Q: What is the target?

A: It is a YggS family pyridoxal phosphate-dependent enzyme from Candidatus Roizmanbacteria, or possibly one domain of it.

Q: Here is the target sequence: MIILAATKGRTPEQINKVIKDGIKVIGESRVQELLTKLPDLPKQIRIDFIGHLQTNKVKKIIKICHLIHSVDSLKLAEIINEEARKIDKIQKILLELNIADEQTKFGFKENKLIKVFPRLLQMKNLEISGLMTMAPYFEDKEMVRPIYRQLRQLRDLLEKQFNISLPHLSMGMSNDYQIAIEEGATIIRLGRIIFD

And here is the starting minibinder, 78 residues long: MSEEEFEKIVARLERAIRDFRSGKVDPSKVRLILLQAEILAEAFLAKIEPDSEEAREIRRLLEEAKAEAERLLRKLAQ

The two are predicted to dock like this:
Amino acid sequence: MIILAATKGRTPEQINKVIKDGIKVIGESRVQELLTKLPDLPKQIRIDFIGHLQTNKVKKIIKICHLIHSVDSLKLAEIINEEARKIDKIQKILLELNIADEQTKFGFKENKLIKVFPRLLQMKNLEISGLMTMAPYFEDKEMVRPIYRQLRQLRDLLEKQFNISLPHLSMGMSNDYQIAIEEGATIIRLGRIIFD
Amino acid sequence: MSEEEFEKIVARLERAIRDFRSGKVDPSKVRLILLQAEILAEAFLAKIEPDSEEAREIRRLLEEAKAEAERLLRKLAQ
Repeated sequence: MIILAATKGRTPEQINKVIKDGIKVIGESRVQELLTKLPDLPKQIRIDFIGHLQTNKVKKIIKICHLIHSVDSLKLAEIINEEARKIDKIQKILLELNIADEQTKFGFKENKLIKVFPRLLQMKNLEISGLMTMAPYFEDKEMVRPIYRQLRQLRDLLEKQFNISLPHLSMGMSNDYQIAIEEGATIIRLGRIIFD
Repeated sequence: MSEEEFEKIVARLERAIRDFRSGKVDPSKVRLILLQAEILAEAFLAKIEPDSEEAREIRRLLEEAKAEAERLLRKLAQ
């Protein structure tokens, strides 16, 4: 189980305090905010990128981020692969799914991901380590359970179909992480519960 | 394998209880230590039978850790 502190809108002072108190992985959501904070963060902290990543900003973070959770298109994957190649890096990624099928949300649709997955596997400077999803807010948090279960089931399908390992499921936030754990999350992304 | 993971979770909870009882822990660190222990315990509990001896022991230790954390936080707030 990886506990990721979601640091969007948090100061370096707040971040350093929780790192001192045992947090080992932080997740940044905005490229410029990450770049502004970076000089004041511990040099050895694992930084993941968990927000929407515009293709033109990949170059700015490729030397910084351990894992990019938010790879939601073939085009973005191709650009990450090329930028990683330029610096002789194998970049770890998760593929972000739009399970709830919200038209205004980021993420691959399941059928699209299955269709393009062979092309993703051919990218030599990527390591596809699993899947990620963002659940919508529900008043009844049990409503997220089918979404998290579907992400796990898709991960299992891809492993079987392509004979590969996809060890990570990045799902669960402050309001629903217990449900995400029950459904097999390996990375939970906590903001308010860590900082507030 | 499962037995080794069980012993690691138990050791982590017992250490948290000892640290909270010592009273030499900053309030923000108390909450974060407890949160991390809770999450790891819940992840382990999700893999095992709910009525198992291991599950009952993890829940007992988790309740004890919560009680000690709450006592310490009340003391430090005074």

Where do they meet?

A: The binder's second helix lies across a hydrophobic patch that includes target Met1, Ile3, Val18, Ile23, Tyr177, Ile188 and Ile193, edged by the charged Lys17 and Asp21. Binder position 26 sits in a loop, and positions 28 to 46 in that helix; residues named outside this stretch are the target's. However plausible they seem, all structures and binding effects here are computed, not measured.

Q: The starting design is the running best. Its Leu32 touches target Val18, Asp21 and Ile23, and its Ile39 touches Ile3, Tyr177 and Ile188. Any binding penalty from Leu32Ile with Ile39Leu?

A: Yes, a predicted penalty. Ile32 keeps the same partners and Leu39 adds target Ile181, but binder Leu40 and Ala43 leave Met1. Both mutations conserve hydrophobicity, so side-chain shape probably affects how the helix settles.

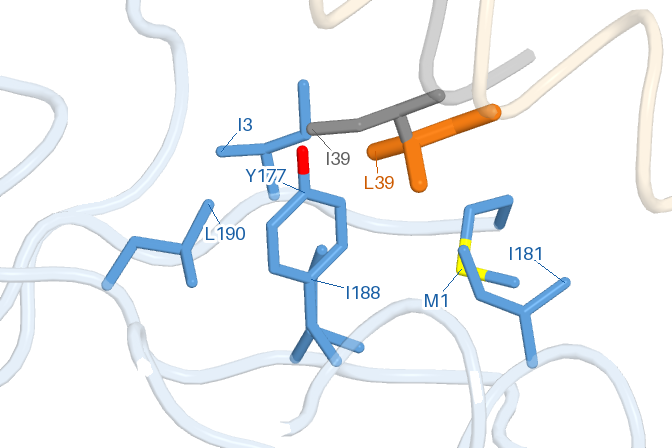
Ile39Leu is shown near target Ile3, Tyr177, Ile181 and Ile188, with the old side chain gray, the new one orange and target residues blue. Throughout, dashed lines are the polar contacts of just the one model drawn; the text goes by what most predictions agree on, which may be fewer bonds.

Q: Binder Glu42 only grazes target Tyr177, Gln178 and Ile181. If the running best acquires Glu42Asp, which way does binding move?

A: Probably nowhere; the prediction stays flat, so Glu42 remains. Asp42 just brushes Ile181, suggesting that neither acid contributes much. Binder Gln36 gains a hydrogen bond to the backbone of target Asp21, while Ser28 loses its bond to that residue.

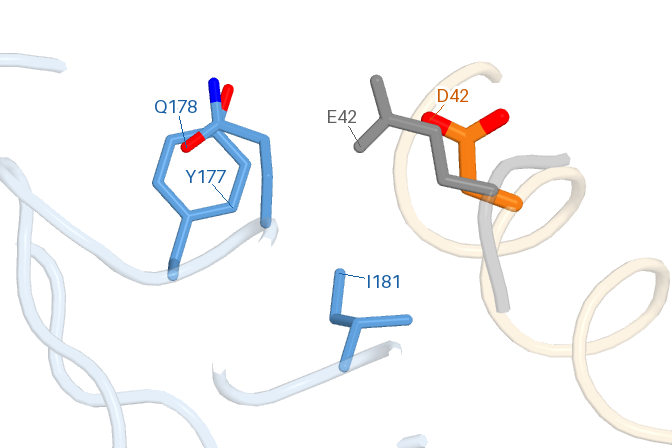
Glu42Asp is shown beside target Tyr177, Gln178 and Ile181.

Q: Binder Asp26 forms a salt bridge with target Lys17 but sits near the like-charged Asp21, and Leu40 rests on Met1. Is Asp26Glu with Leu40Tyr enhancing, neutral or detrimental for affinity?

A: Enhancing, by prediction, and this becomes the running best. Glu26 keeps the bridge without crowding Asp21, and Tyr40 covers both Met1 and Ile3, though Ser28 loses its bond to Asp21. Less repulsion, broader packing or both could be responsible.

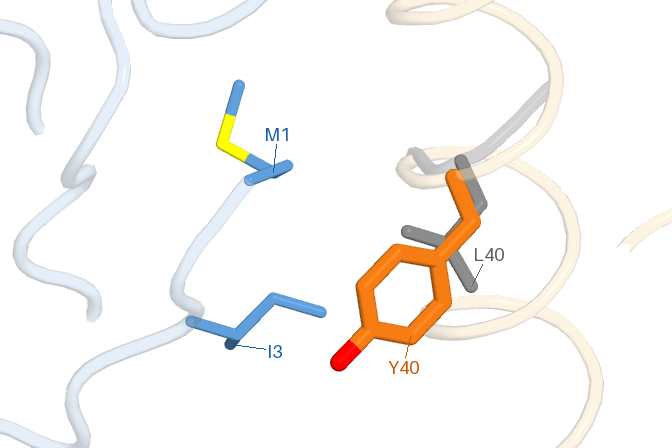
Leu40Tyr is shown beside target Met1 and Ile3.

Q: Binder Ser28 hydrogen-bonds to target Lys17, Ile39 meets Ile3, Tyr177 and Ile188, and Ala46 scarcely reaches Ile181. Do Ser28Arg, Ile39Tyr and Ala46Tyr together bring stronger binding?

A: No, predicted binding weakens sharply, and no reliable complex emerges. Three larger side chains may overcrowd the interface, but none can be singled out.

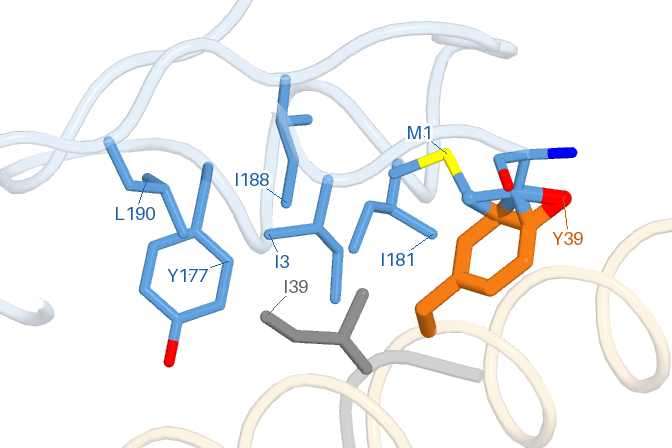
Ile39Tyr is shown among target Ile3, Tyr177, Ile181 and Ile188.

Q: Binder Lys29 lies against target Asp21. Which word fits the Lys29Met variant's binding, stronger or weaker?

A: Weaker, as modelled. Met29 still touches Asp21, and binder Arg31 gains a hydrogen bond to the backbone of Ile193, but Glu26 loses its salt bridge. A positive charge near the acidic Asp21 may help hold this end in place.

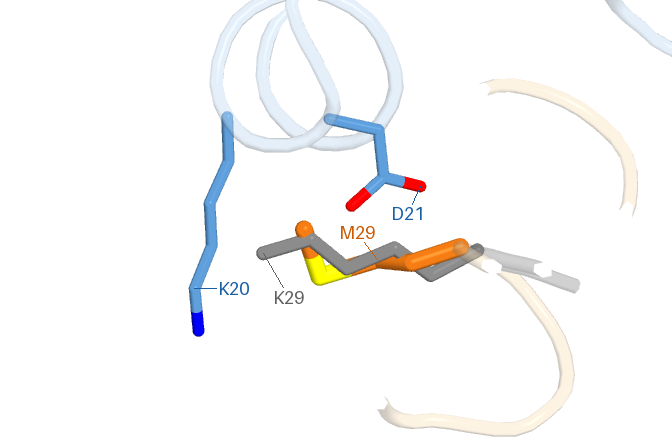
Lys29Met is shown beside target Lys20 and Asp21.

Q: Binder Glu26 pairs with target Lys17, Ile39 sits in the hydrophobic patch, and Tyr40 covers Met1 and Ile3. Any penalty from Glu26Asp, Ile39Leu and Tyr40Val?

A: Yes, a large predicted one, with no dependable placement of the binder. Undoing both earlier changes while reshaping position 39 plausibly removes too much support.

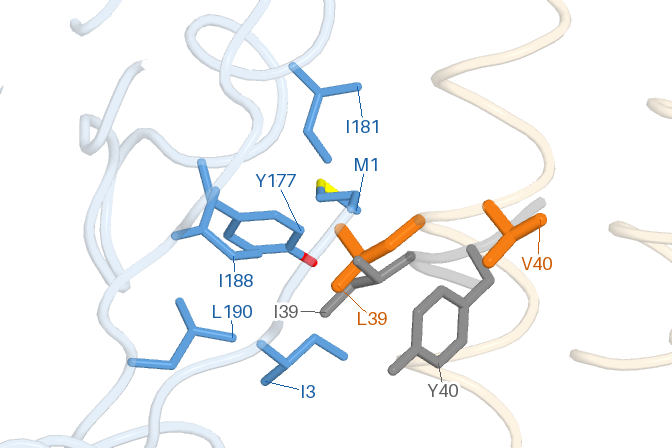
Ile39Leu and Tyr40Val are shown near target Met1, Ile3, Tyr177 and Ile188.

Q: Binder Ser28 bonds to target Lys17, Leu32 now touches Val18, Asp21, Ile23 and Ile194, and Glu42 skims Ile181. With Ser28Met, Leu32Thr and Glu42Ile, where would binding move?

A: Far downward, the prediction says. Met28 leans on Lys17 and Ile42 on Gln178 and Ile181, but Thr32 retains only Asp21, and both polar links to Lys17 disappear. Those losses probably outweigh the added packing, since small, polar threonine is a poor substitute for leucine.

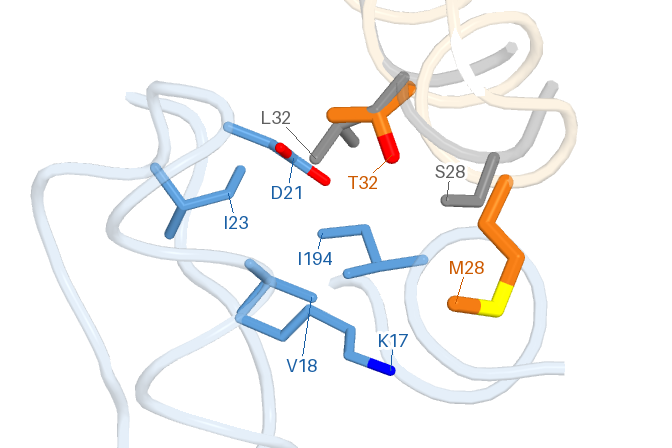
Leu32Thr and Ser28Met are shown with target Lys17, Val18, Asp21, Ile23 and Ile194.

Q: Binder Leu32 has those same partners, Gln36 touches target Ile3 and bonds to Asp21's backbone, and Ala43 meets Met1. How would you classify Leu32Tyr, Gln36Met and Ala43Lys together: enhancing, neutral or detrimental?

A: Severely detrimental to computed affinity. The binder finds no convincing position, so contacts cannot say why. Bulk at 32 or charge beside Met1 are possible causes.

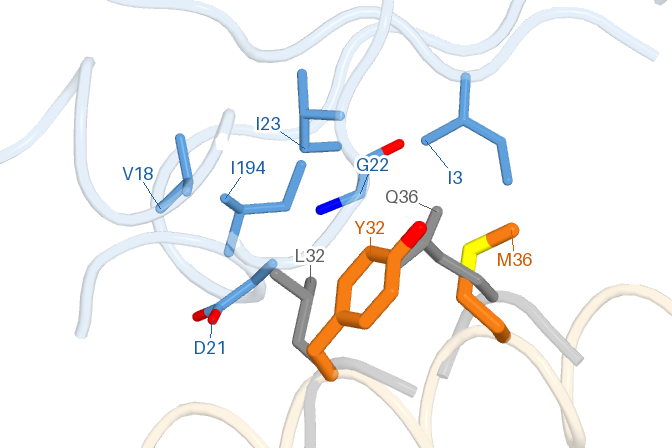
Leu32Tyr and Gln36Met are shown near target Ile3, Val18, Asp21 and Ile23.

Q: Binder Lys29 and Gln36 both contact target Asp21, and Gln36 also meets Ile3. Does Lys29Asp with Gln36Trp bind more strongly than the running best?

A: No, modelled binding is much weaker, and the bound arrangement is uncertain. Aspartate may repel Asp21, and tryptophan may be too large for the space.

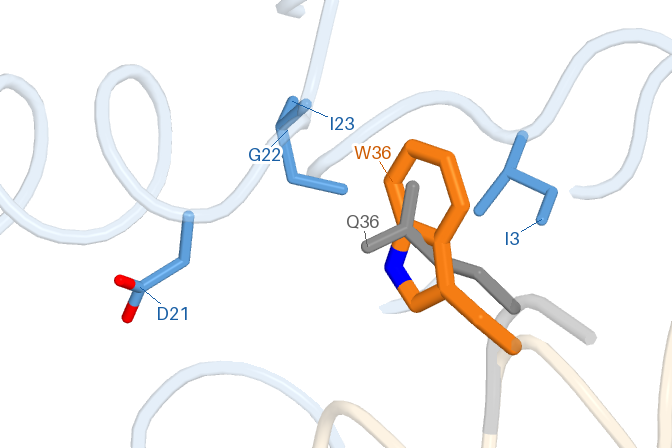
Gln36Trp is shown beside target Ile3, Asp21, Gly22 and Ile23.

Q: Take those two binder residues again, plus Ala43 on target Met1. Is binding stronger or weaker with Lys29Ile, Gln36Ser and Ala43Arg?

A: Far weaker in the prediction, again without a trustworthy complex. Losing lysine's charge, shortening the reach toward Ile3 and putting arginine by Met1 could each contribute.

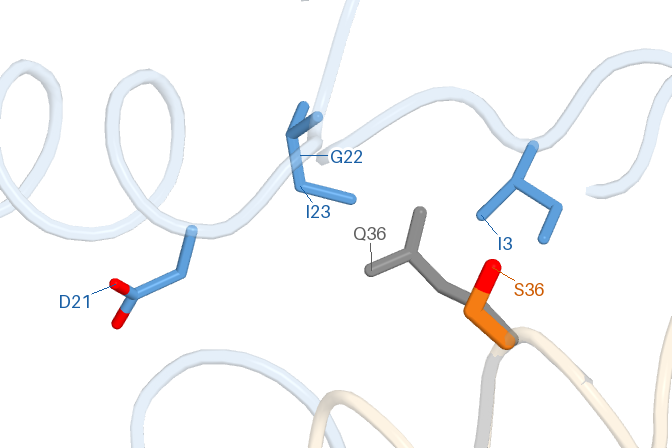
Gln36Ser is shown with the variant laid onto the earlier design's pose, near target Ile3, Asp21, Gly22 and Ile23.

Q: Binder Lys29 touches target Asp21, Arg31 grazes Ile193 and Asp196, and Leu35 rests on Ile193. Any penalty from Lys29Arg, Arg31Lys and Leu35Phe?

A: Yes, a heavy one is predicted. Arg29 forms a salt bridge with Asp21 and Phe35 adds Tyr177 and Leu190, while Lys31 has no lasting contact. However, binder Glu26 and Ser28 release Lys17, and Leu32 leaves Ile23. The local gains may come at the cost of shifting the helix.

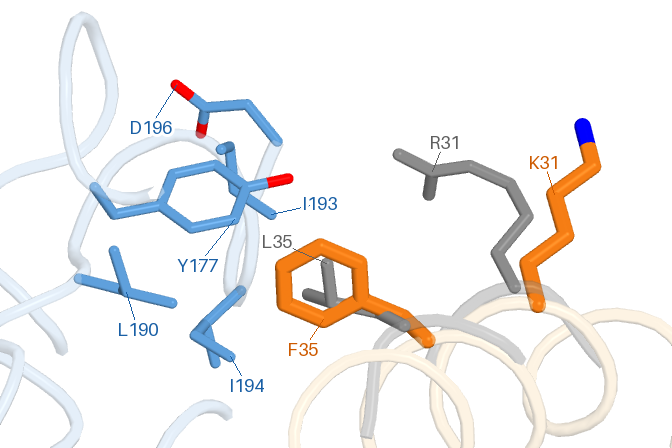
Leu35Phe and Arg31Lys are shown near target Tyr177, Leu190, Ile193 and Asp196.

Q: Binder Lys29 meets target Asp21, Gln36 meets Asp21 and Ile3, and Tyr40 covers Met1 and Ile3. Suppose the running best acquires Lys29His, Gln36Thr and Tyr40Arg: which way does binding go?

A: Downward, as computed. His29 touches Lys17 and hydrogen-bonds to Asp21, but Thr36 loses the backbone bond and Arg40 loses Met1. Glu26's bridge and Leu32's contact with Ile23 also go, apparently more than histidine can make up for.

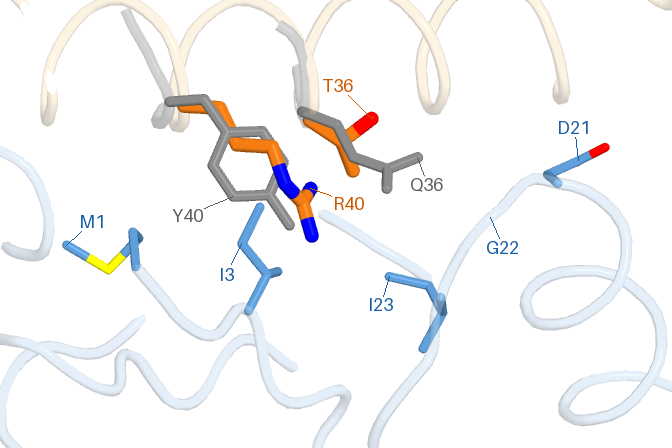
Gln36Thr and Tyr40Arg are shown near target Met1, Ile3 and Asp21.

Q: Binder Glu26 bridges to target Lys17, Ala37 has no consistent partner, and Glu42 skims Ile181. Are Glu26Tyr, Ala37Val and Glu42Met jointly enhancing, neutral or detrimental?

A: Enhancing for predicted affinity, and all three join the running best. Tyr26 trades the bridge for packing and a hydrogen bond with Asp21, while Val37 stays off the target. Met42 settles on Gln178 and Ile181, and binder Ile39 adds Met1 and Ile181, though Leu32 loses Val18. Better packing at both ends is a likely reason, but the credit cannot be divided.

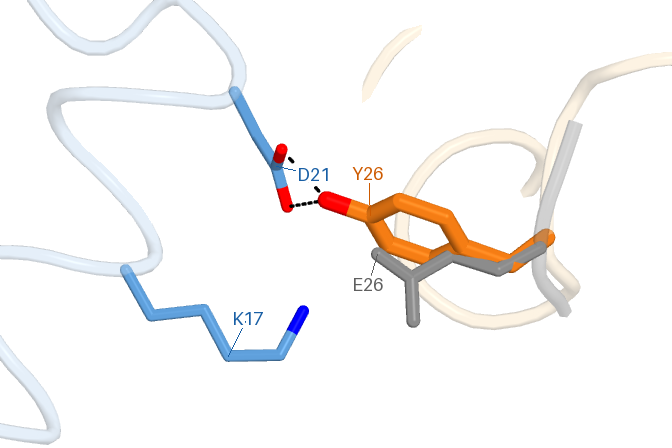
Glu26Tyr is shown beside target Lys17 and Asp21.

Q: Binder Tyr40 still covers target Met1 and Ile3. Does Tyr40Ile bring stronger binding?

A: No, predicted binding weakens. Ile40 makes no sustained contact with the target, suggesting that hydrophobicity is not enough here without sufficient reach.

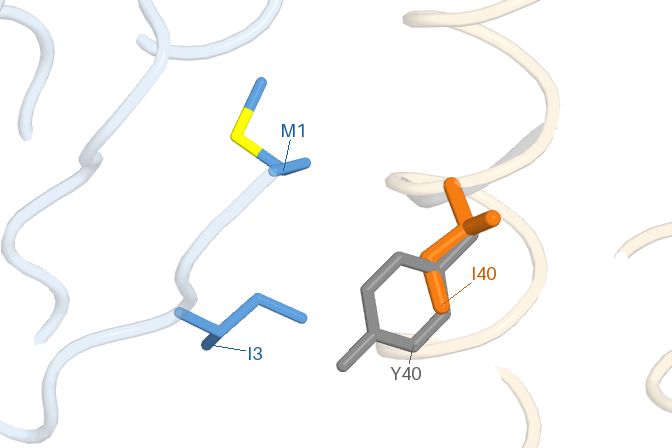
Tyr40Ile is shown beside target Met1 and Ile3.

Q: Binder Ile39 now touches target Met1, Ile3, Tyr177, Ile181 and Ile188, with Tyr40 on Met1 and Ile3, and Ala43 on Met1. Stronger or weaker with Ile39Val, Tyr40His and Ala43Leu?

A: Weaker, by prediction. Val39 loses Tyr177 and Ile188, His40 disengages, and Leu43 keeps Met1. Other contacts rearrange, with binder Leu35 moving from Ile193 to Ile3. The smaller residues at 39 and 40 probably leave the patch underfilled.

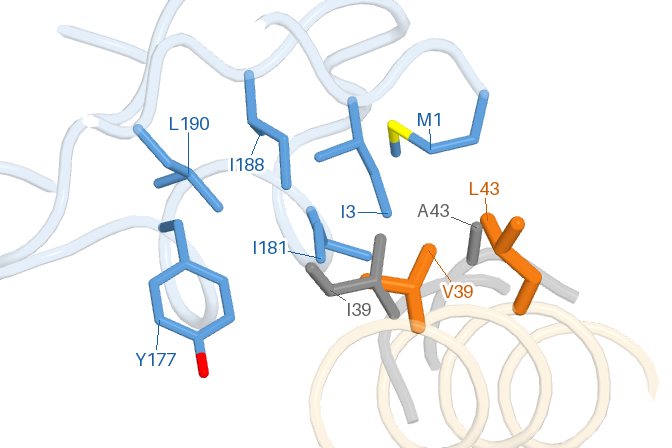
Ile39Val and Ala43Leu are shown near target Met1, Ile3, Tyr177, Ile181 and Ile188.

Q: Binder Lys29 still lies against target Asp21. Any penalty from Lys29Glu?

A: Yes, a modelled penalty. Glu29 keeps the contact but puts two negative charges together, and binder Tyr26 lets go of Asp21. Repulsion is the likely cause, even though Leu32 regains Val18 and Gln36 its backbone bond.

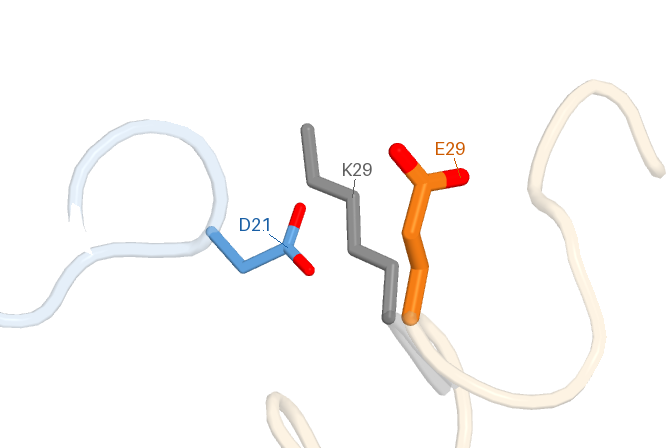
Lys29Glu is shown beside target Asp21.

Q: In the running best, binder Gln36 touches only target Ile3. If it acquires Gln36Met, which way does binding move?

A: Upward, according to the prediction, so the mutation is kept. Met36 holds Ile3 and adds Gly22, and its flexible, nonpolar chain probably suits that surface. Its earlier poor showing may therefore reflect the accompanying Leu32Tyr and Ala43Lys, although the background also differed.

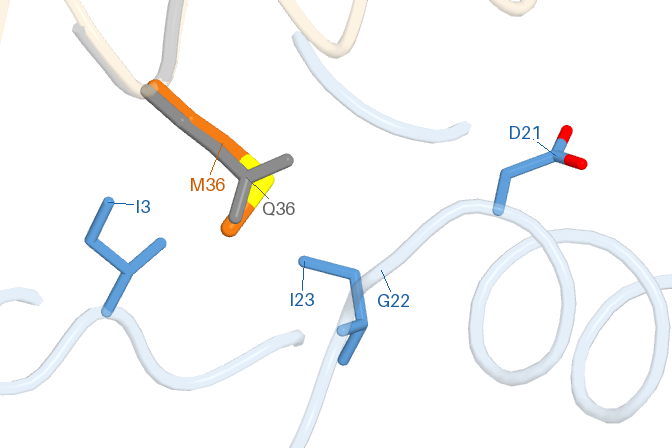
Gln36Met is shown beside target Ile3, Asp21, Gly22 and Ile23.

Q: Which design is best overall?

A: The one carrying Asp26Tyr, Gln36Met, Ala37Val, Leu40Tyr and Glu42Met relative to the start. It is predicted to bind far better than the starting design, with a confidently modelled interface.

Its sequence is: MSEEEFEKIVARLERAIRDFRSGKVYPSKVRLILLMVEIYAMAFLAKIEPDSEEAREIRRLLEEAKAEAERLLRKLAQ

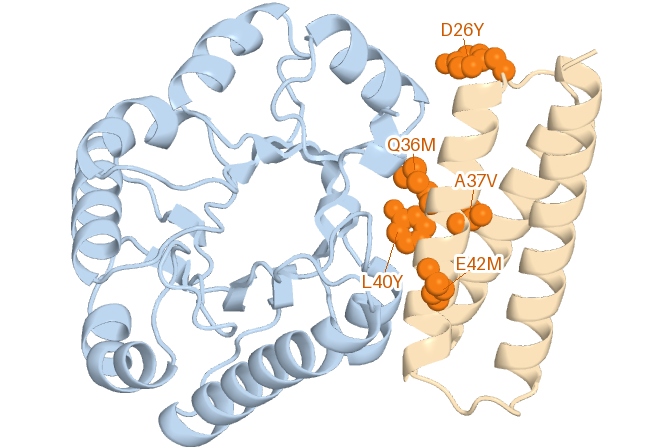
The whole final complex is shown with the target pale blue, the binder pale orange and the side chains that differ from the start as orange spheres.

Q: So what does this target want from a binder?

A: The predictions favor a closely fitted hydrophobic helix face. On the binder, that means leucine at 32 against target Ile23 and Ile194, leucine at 35 against Ile193, and isoleucine at 39 among Ile3, Tyr177 and Ile188. Single mutations support a flexible methionine at 36, a far-reaching tyrosine at 40 over Met1 and Ile3, and a positive lysine at 29 beside Asp21. Tyrosine at 26 and methionine at 42 are favored only as part of a group, while Ser28 supplies a hydrogen bond to target Lys17.

They disfavor an acid at 29 and a short side chain at 40. On the less certain evidence of combined mutations, they also disfavor aromatic bulk at 32, 35, 36 or 39, smaller residues at 32, 36 or 39, and positive charge at 43. Extra contacts at one position are not expected to help if they unseat the rest of the helix.